# Designing a minibinder against a Bradyrhizobium DUF6894 protein

The target is a DUF6894 domain-containing protein from Bradyrhizobium, possibly just one domain of it. Its binding site consists mainly of a strand and a neighboring helix.

Target sequence: MRRYFFDQREGDEMIPDEQGIDLVSLEAMQHEATLALAHLAKDEVRRCTIDAPARRLAINVRDEGGPVLRATFTFEIRRFQ

Starting sequence of the 91-residue minibinder: GVYIEIALDEYGNLKELVITYLDEDGDPVEVIFSFEVEQEDEEYKKNLIKVEKVEVKLTPDGLEITIILRIGNEEIKFEFIYPGVKEEEEQ

Predicted structure:
Amino acid sequence: MRRYFFDQREGDEMIPDEQGIDLVSLEAMQHEATLALAHLAKDEVRRCTIDAPARRLAINVRDEGGPVLRATFTFEIRRFQ
Amino acid sequence: GVYIEIALDEYGNLKELVITYLDEDGDPVEVIFSFEVEQEDEEYKKNLIKVEKVEVKLTPDGLEITIILRIGNEEIKFEFIYPGVKEEEEQ
């Protein structure tokens, strides 16, 4: 079992995870990271339904040895002519 | 018309989803969702983010988009409406 910290990035703002989560495997950590990113993405898309500028969202996972995974979501509405 | 394009990685995980439709002036609009996961051990990327459903419907309120992603045993549902050409009525 290893403790992982799931820091959230929303554009230029970073929200550190000061508590962390003890997880039994690398696969469990990947699952938590992707699930966390998907929830951020859902909130961002809902927020952007009024033409707000898109932001880059990320979950940066670290353990006691440093960074181990980065999951990134980008949402964009692009108009052509 | 509405076009839906889905790009997957070599394990079938979602990388990019593009929904293209015409706005009220007849100009193309792309709605782009992009996901990326970076880690040193690529072998554990088998089952990260799968697309279960993408459904787009033109309604009087706008372009309704429903996306269901599967992450492990969980489903994440995106539901939203973009004002668009449709329904925009013609007078």

The binder's third strand pairs with target residues 70–80, while a loop and its fifth and sixth strands meet the helical face at target residues 26–46. All structures and binding effects described here are computed predictions, not measurements.

Each variant is made from, and compared with, the best design so far, called the baseline. Residues are the binder's unless assigned to the target.

1. F33->V/E38->Q/Q39->R/K77->R ranks lower than the baseline. Valine no longer reaches target V45, and Q38 keeps the backbone pairing with target R70 but cannot form a salt bridge. The hydrogen bonds from position 39 to target Q30 and from position 77 to target K42 also disappear. Any of these losses could contribute.

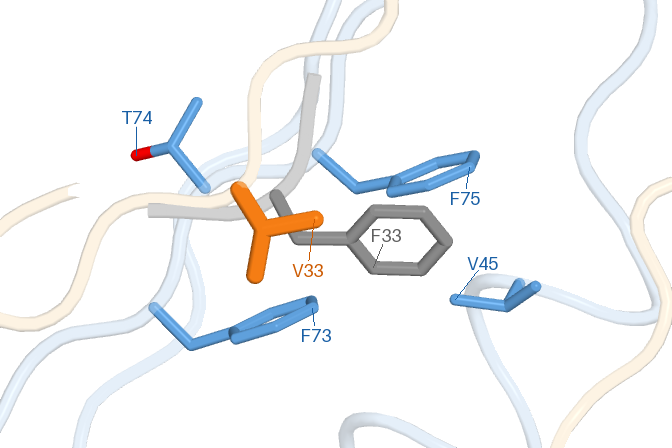
F33->V beside target V45, F73, T74 and F75, with the old side chain gray, the new one orange and target residues blue. Each close-up shows one of several predicted models, with close polar atoms joined by dashes; some don't hold up in repeat predictions, and the text doesn't count them.

2. With I32->W/F33->E/Y44->L/I76->Y, the modelled interface deteriorates sharply. W32 adds contact with target T74, but Y76 loses the hold on target L35 and A38, and L44 has less contact with target Q30. E33 places a carboxylate against target F73 and F75. Burying that charge is a plausible cost, though it is not tested alone.

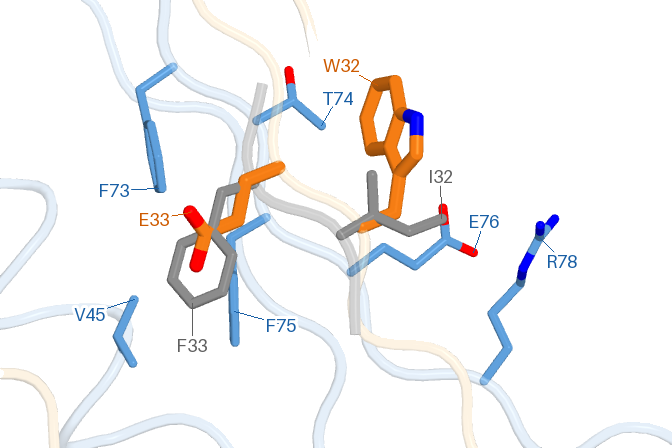
F33->E and I32->W with target V45, F73, T74, F75, E76 and R78.

3. P28->V/E30->V/V37->A/E74->D leaves the ranking about the same. The salt bridge from E30 to target R78 goes, and contacts with target F80 and L69 thin out, while D74 gains a hydrogen bond to target H31. Backbone pairing survives at positions 28 and 30, which may explain why the strand tolerates these edits.

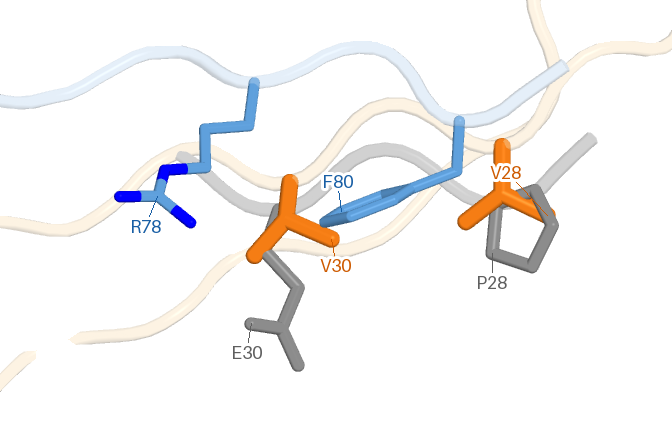
E30->V and P28->V beside target R78 and F80.

4. L48->S is predicted to destabilize the complex. The loop leucine only grazes target Q30 and T34, whereas serine hydrogen-bonds to that glutamine. Elsewhere, I71 and E74 lose target L35, and D23 loses its salt bridge to target R79. Leucine may help position the binder in a way that the new hydrogen bond cannot replace.

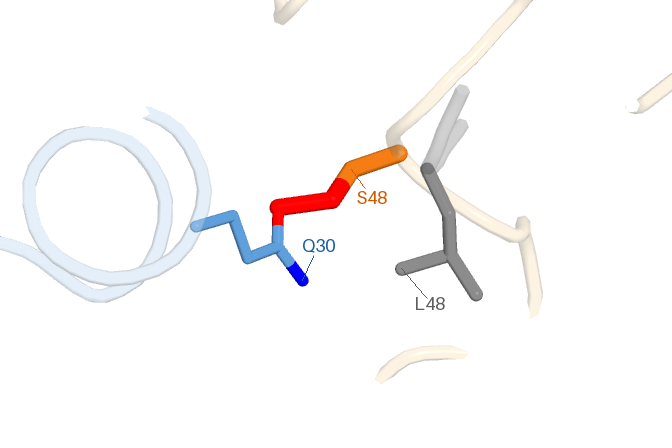
L48->S near target Q30, with the old binder superimposed on the new pose.

5. The calculation is indifferent to F33->I. Isoleucine gives up target V45 but still lies against target F73 and F75, and the binder's F80 now touches the latter too. A nonpolar side chain without a ring appears sufficient here.

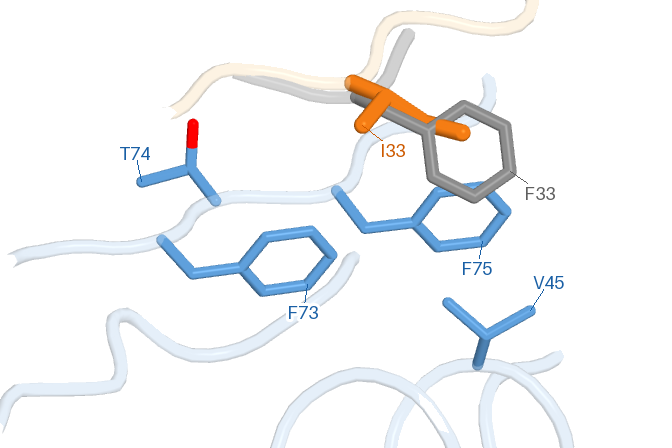
F33->I with target V45, F73, T74 and F75.

6. V37->I makes no appreciable difference to the ranking. Both side chains rest against target L69, so the extra carbon at this end of the strand finds no new partner.

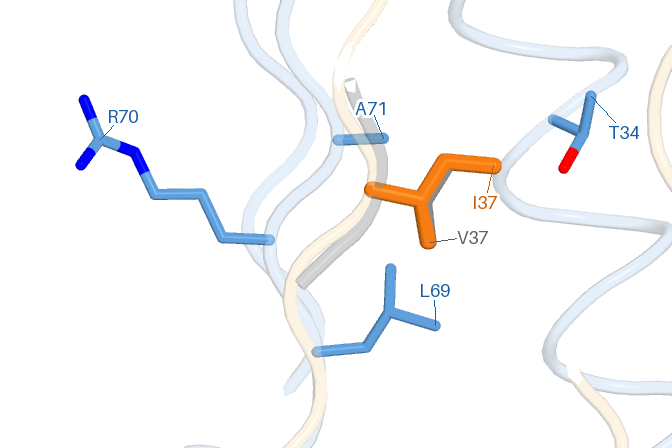
V37->I among target T34, L69, R70 and A71.

7. The modelled interaction gets weaker with I71->Y. In the fifth strand, isoleucine sits against target T34 and L35. Tyrosine keeps the threonine but trades the leucine for target A38, and E74 also shifts from that leucine to target H31. The larger ring probably fits this part of the helix less well.

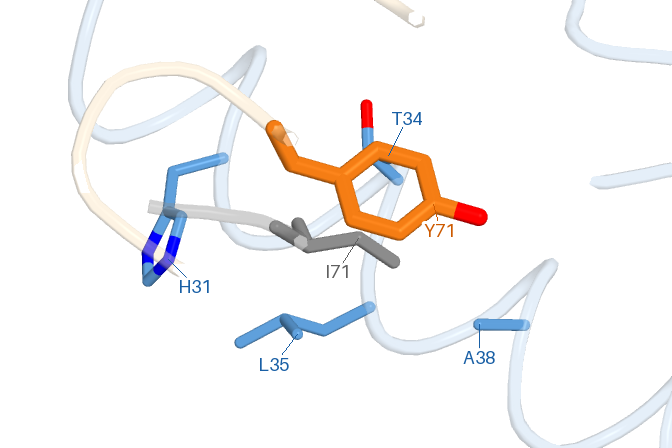
I71->Y facing target H31, T34, L35 and A38.

8. I76->W ranks level with the baseline. This sixth-strand position moves its contacts along the helix, from target L35 and A38 to target A38, H39 and K42, while E74 also lets go of the leucine. There is apparently room for bulk, with gains and losses roughly balancing.

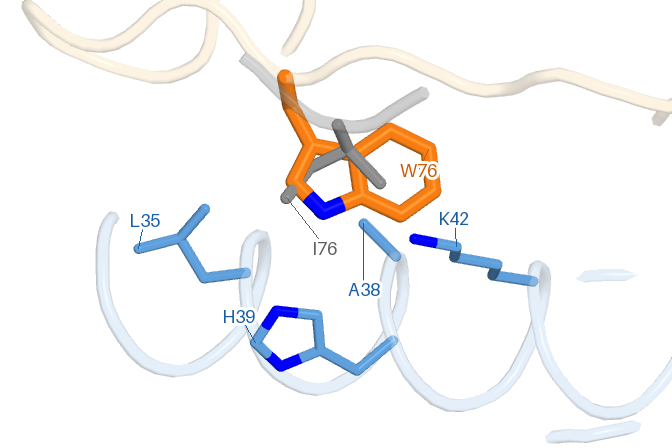
I76->W against target L35, A38, H39 and K42.

9. P28->E is favored by the calculation and becomes the new baseline. Like proline, glutamate pairs with the backbone of target F80 and touches its side chain, while I32 gains contact with target R78. Glutamate may relax the strand or suit the nearby target arginines, but it forms no salt bridge, and the contacts do not settle the cause.

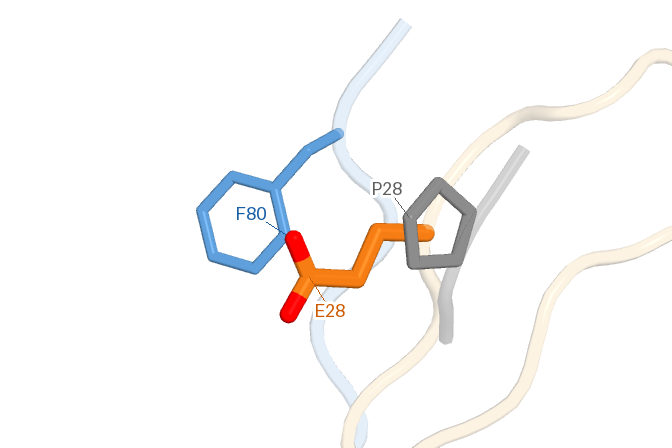
P28->E beside target F80.

10. With F33->L/Y44->L/L58->K/I76->V, the modelled interface improves, and all four edits are carried forward. L33 keeps target F73 and F75 while releasing target V45. L44 retains the backbone hydrogen bond to target Q30 and touches target L26 and E27. V76 exchanges target L35 for target H39 and K42, and position 58 stays off the interface. The smaller side chains may let the surfaces settle together, but no single edit can be credited.

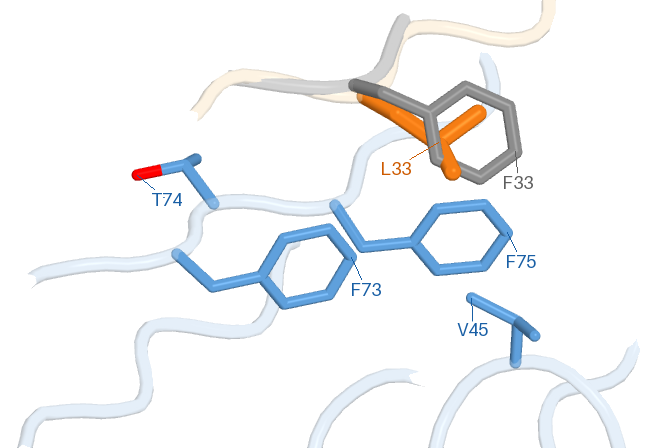
F33->L with target V45, F73, T74 and F75.

11. D27->N leaves the modelled interaction essentially unchanged. Contact at the start of the pairing strand switches from target Q81 to target R79. The aspartate makes no salt bridge, which may be why its charge is dispensable.

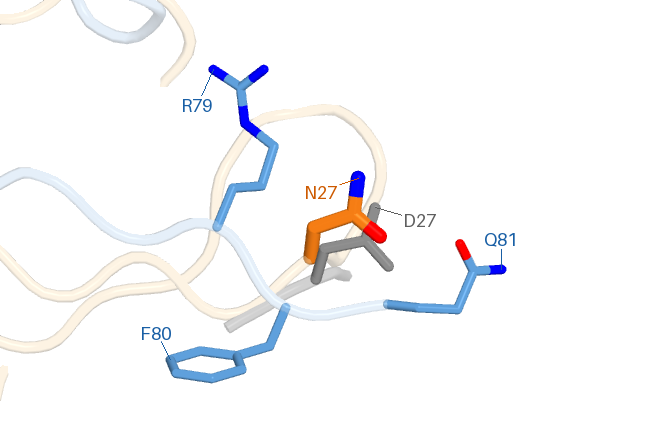
D27->N near target R79, F80 and Q81.

12. D23->N/D27->I/L33->I/E74->I ranks far lower. N23 loses the salt bridge to target R79, beside which I27 now lies. I33 keeps its aromatic partners and I74 adds target A38, but F35, V37 and I49 lose target A41, L69 and T34, respectively. Isoleucine at 33 is tolerated in variant 5, so suspicion falls more on removing three acidic side chains.

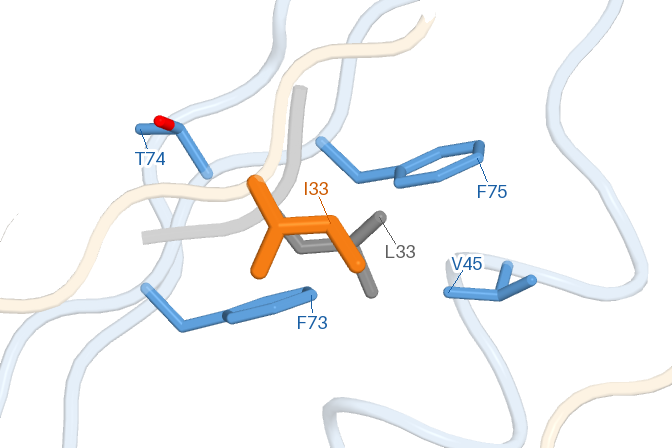
L33->I with target V45, F73, T74 and F75.

13. S34->E/F35->R/E74->L/Y82->L is strongly disfavored by the calculation, and the binder adopts a different pose. Position 34 loses its backbone pairing with target T74, R35 abandons the pocket formed by target L37, A41 and F73, and L82 leaves target F75 and I77. L74 moves from the helix to target I50, I77 and R79. A charge in place of the pocket-filling phenylalanine could drive this rearrangement, but the edits are not separated.

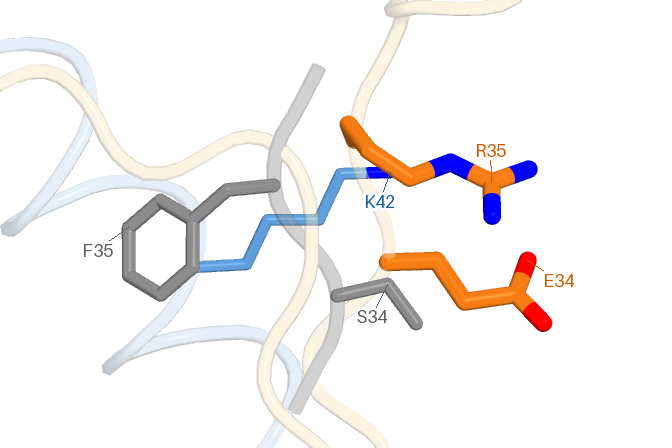
F35->R and S34->E with target K42, the old binder superimposed on the new pose.

14. L48->G ranks lower. In this baseline, leucine rests against target Q30, which glycine scarcely reaches. Q39 loses its hydrogen bond to that residue and F35 loses target L37, although new backbone hydrogen bonds form elsewhere. Together with variant 4, this suggests that leucine's nonpolar bulk supports the loop.

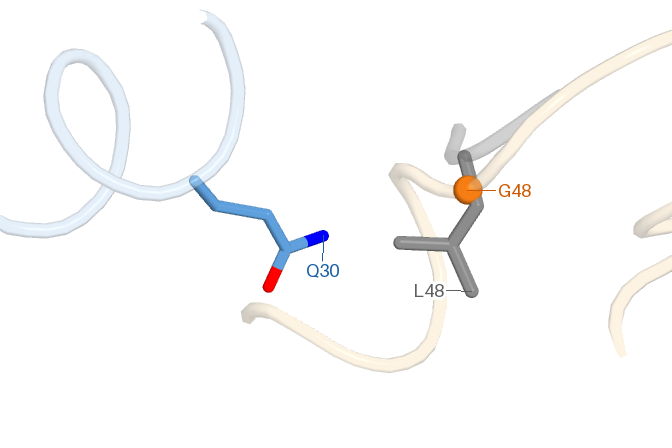
L48->G beside target Q30.

15. D25->W/F35->Y/E36->A/L48->D is predicted to destabilize the complex severely. W25 forfeits a salt bridge to target R79. Y35 hydrogen-bonds to target T34 but leaves target A41 and F73, while A36 preserves backbone pairing with target T72. D48 loses target Q30, as do the hydrogen bonds from Q39 and L44. Both the pocket and the loop are disturbed, so the blame may be shared.

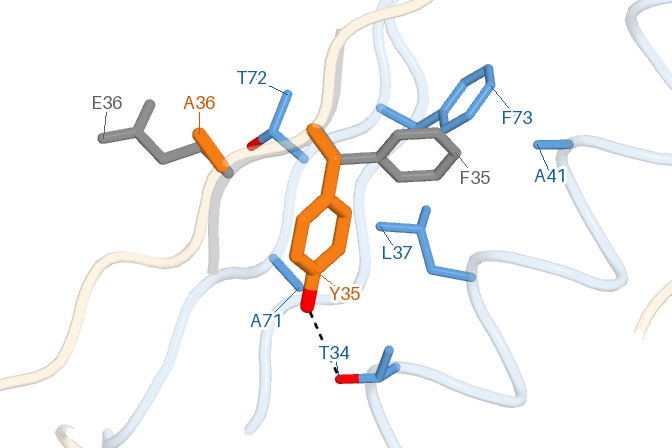
F35->Y and E36->A among target T34, L37, A41, A71, T72 and F73.

16. The ranking holds steady with F78->V. Valine in the sixth strand no longer reaches target A41 but keeps target K42 and V45. A modest nonpolar side chain seems enough to cover this end of the helix.

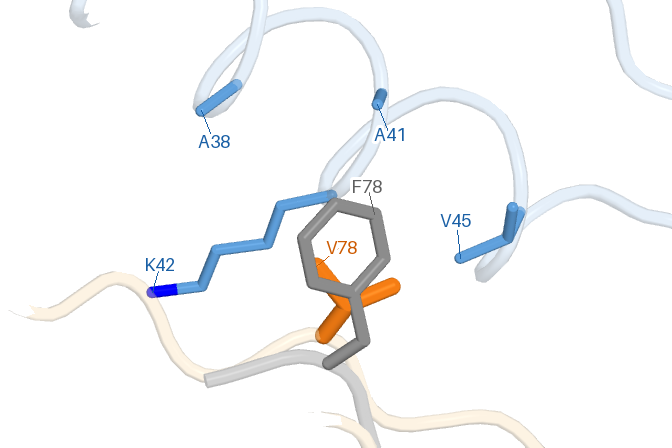
F78->V facing target A38, A41, K42 and V45.

17. For E38->W, the modelled interaction gets weaker. Tryptophan keeps the backbone pairing with target R70 and spreads over target V68 and L69, yet F35 loses target A41 and E30 loses its salt bridge to target R78. The added surface may not compensate for these shifts, or for removing an acid beside an arginine.

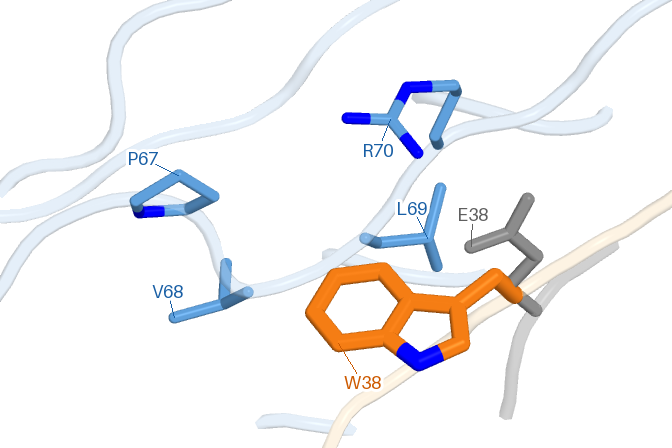
E38->W near target P67, V68, L69 and R70.

18. V29->I is neither favored nor disfavored. Valine merely brushes target I50, I77, R78 and R79, whereas isoleucine makes firmer contact with the last of these. Leaning on a flexible arginine apparently adds little.

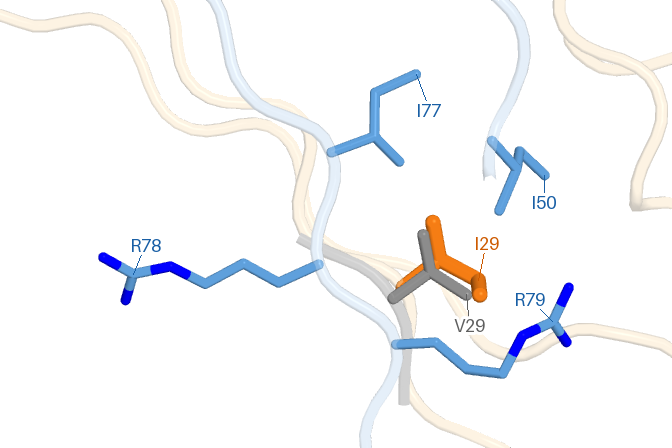
V29->I beside target I50, I77, R78 and R79.

19. The modelled interface deteriorates greatly with D27->H/F35->V/F78->R/Y82->L. H27 gains a hydrogen bond to target R79, but V35 retains only target F73 from its pocket, and L82 withdraws from target F75 and largely from target I77. R78 brings a positive charge close to target R46. Lost packing and charge repulsion are both plausible causes.

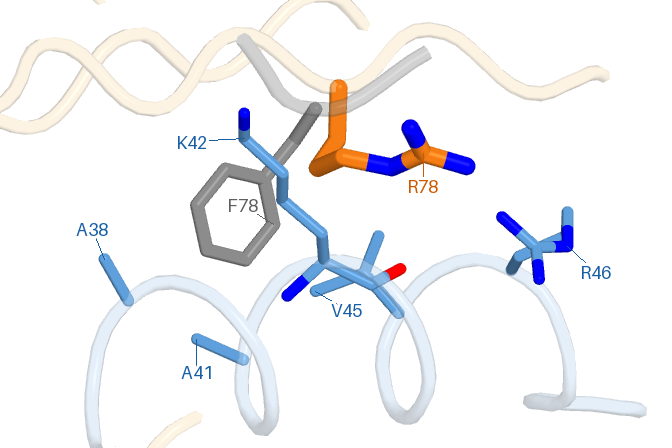
F78->R with target A38, A41, K42, V45 and R46.

The best design overall is variant 10, carrying P28->E/F33->L/Y44->L/L58->K/I76->V. It ranks far higher than the starting design, and its interface is predicted with confidence.

Final sequence: GVYIEIALDEYGNLKELVITYLDEDGDEVEVILSFEVEQEDEELKKNLIKVEKVEVKKTPDGLEITIILRIGNEEVKFEFIYPGVKEEEEQ

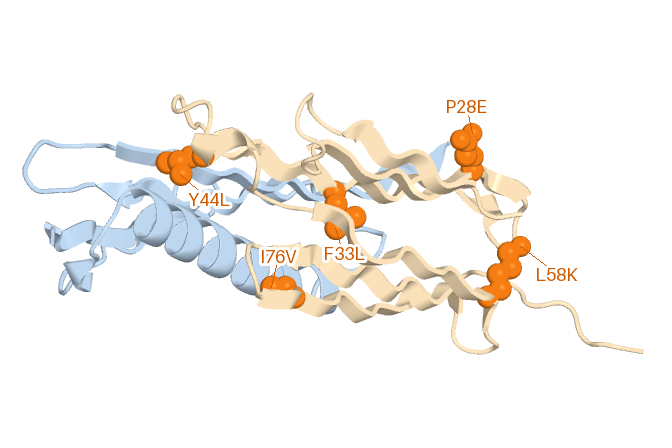
The final complex, with the target pale blue, the binder pale orange and side chains that differ from the start as orange spheres.

The predictions favor a binder that extends the target's sheet, pairing the backbone of its even-numbered residues from 28 to 38 with target residues 80 to 70. Nonpolar side chains cover the adjoining surface: V31 and L33 meet target F75, F35 fills the pocket at target L37, A41 and F73, and Y82 covers target F75 and I77. Every variant replacing F35 or Y82 ranks far lower, although each also carries other edits.

Along the target helix, the calculation prefers leucine at 48 to serine or glycine, and isoleucine at 71 to tyrosine. Positions 76 and 78 accept nonpolar side chains of different sizes, and L44 is part of the best combination. Glutamate is favored over proline at 28 and over tryptophan at 38. The acids at 23 and 25, which pair with target R79, appear worth keeping, though neither is tested alone.

The predictions also argue, from combined edits, against charges at positions 33 and 35 and against a positive charge near target R46. Extra bulk or a new hydrogen bond is not reliably favored, particularly when existing packing is lost in exchange.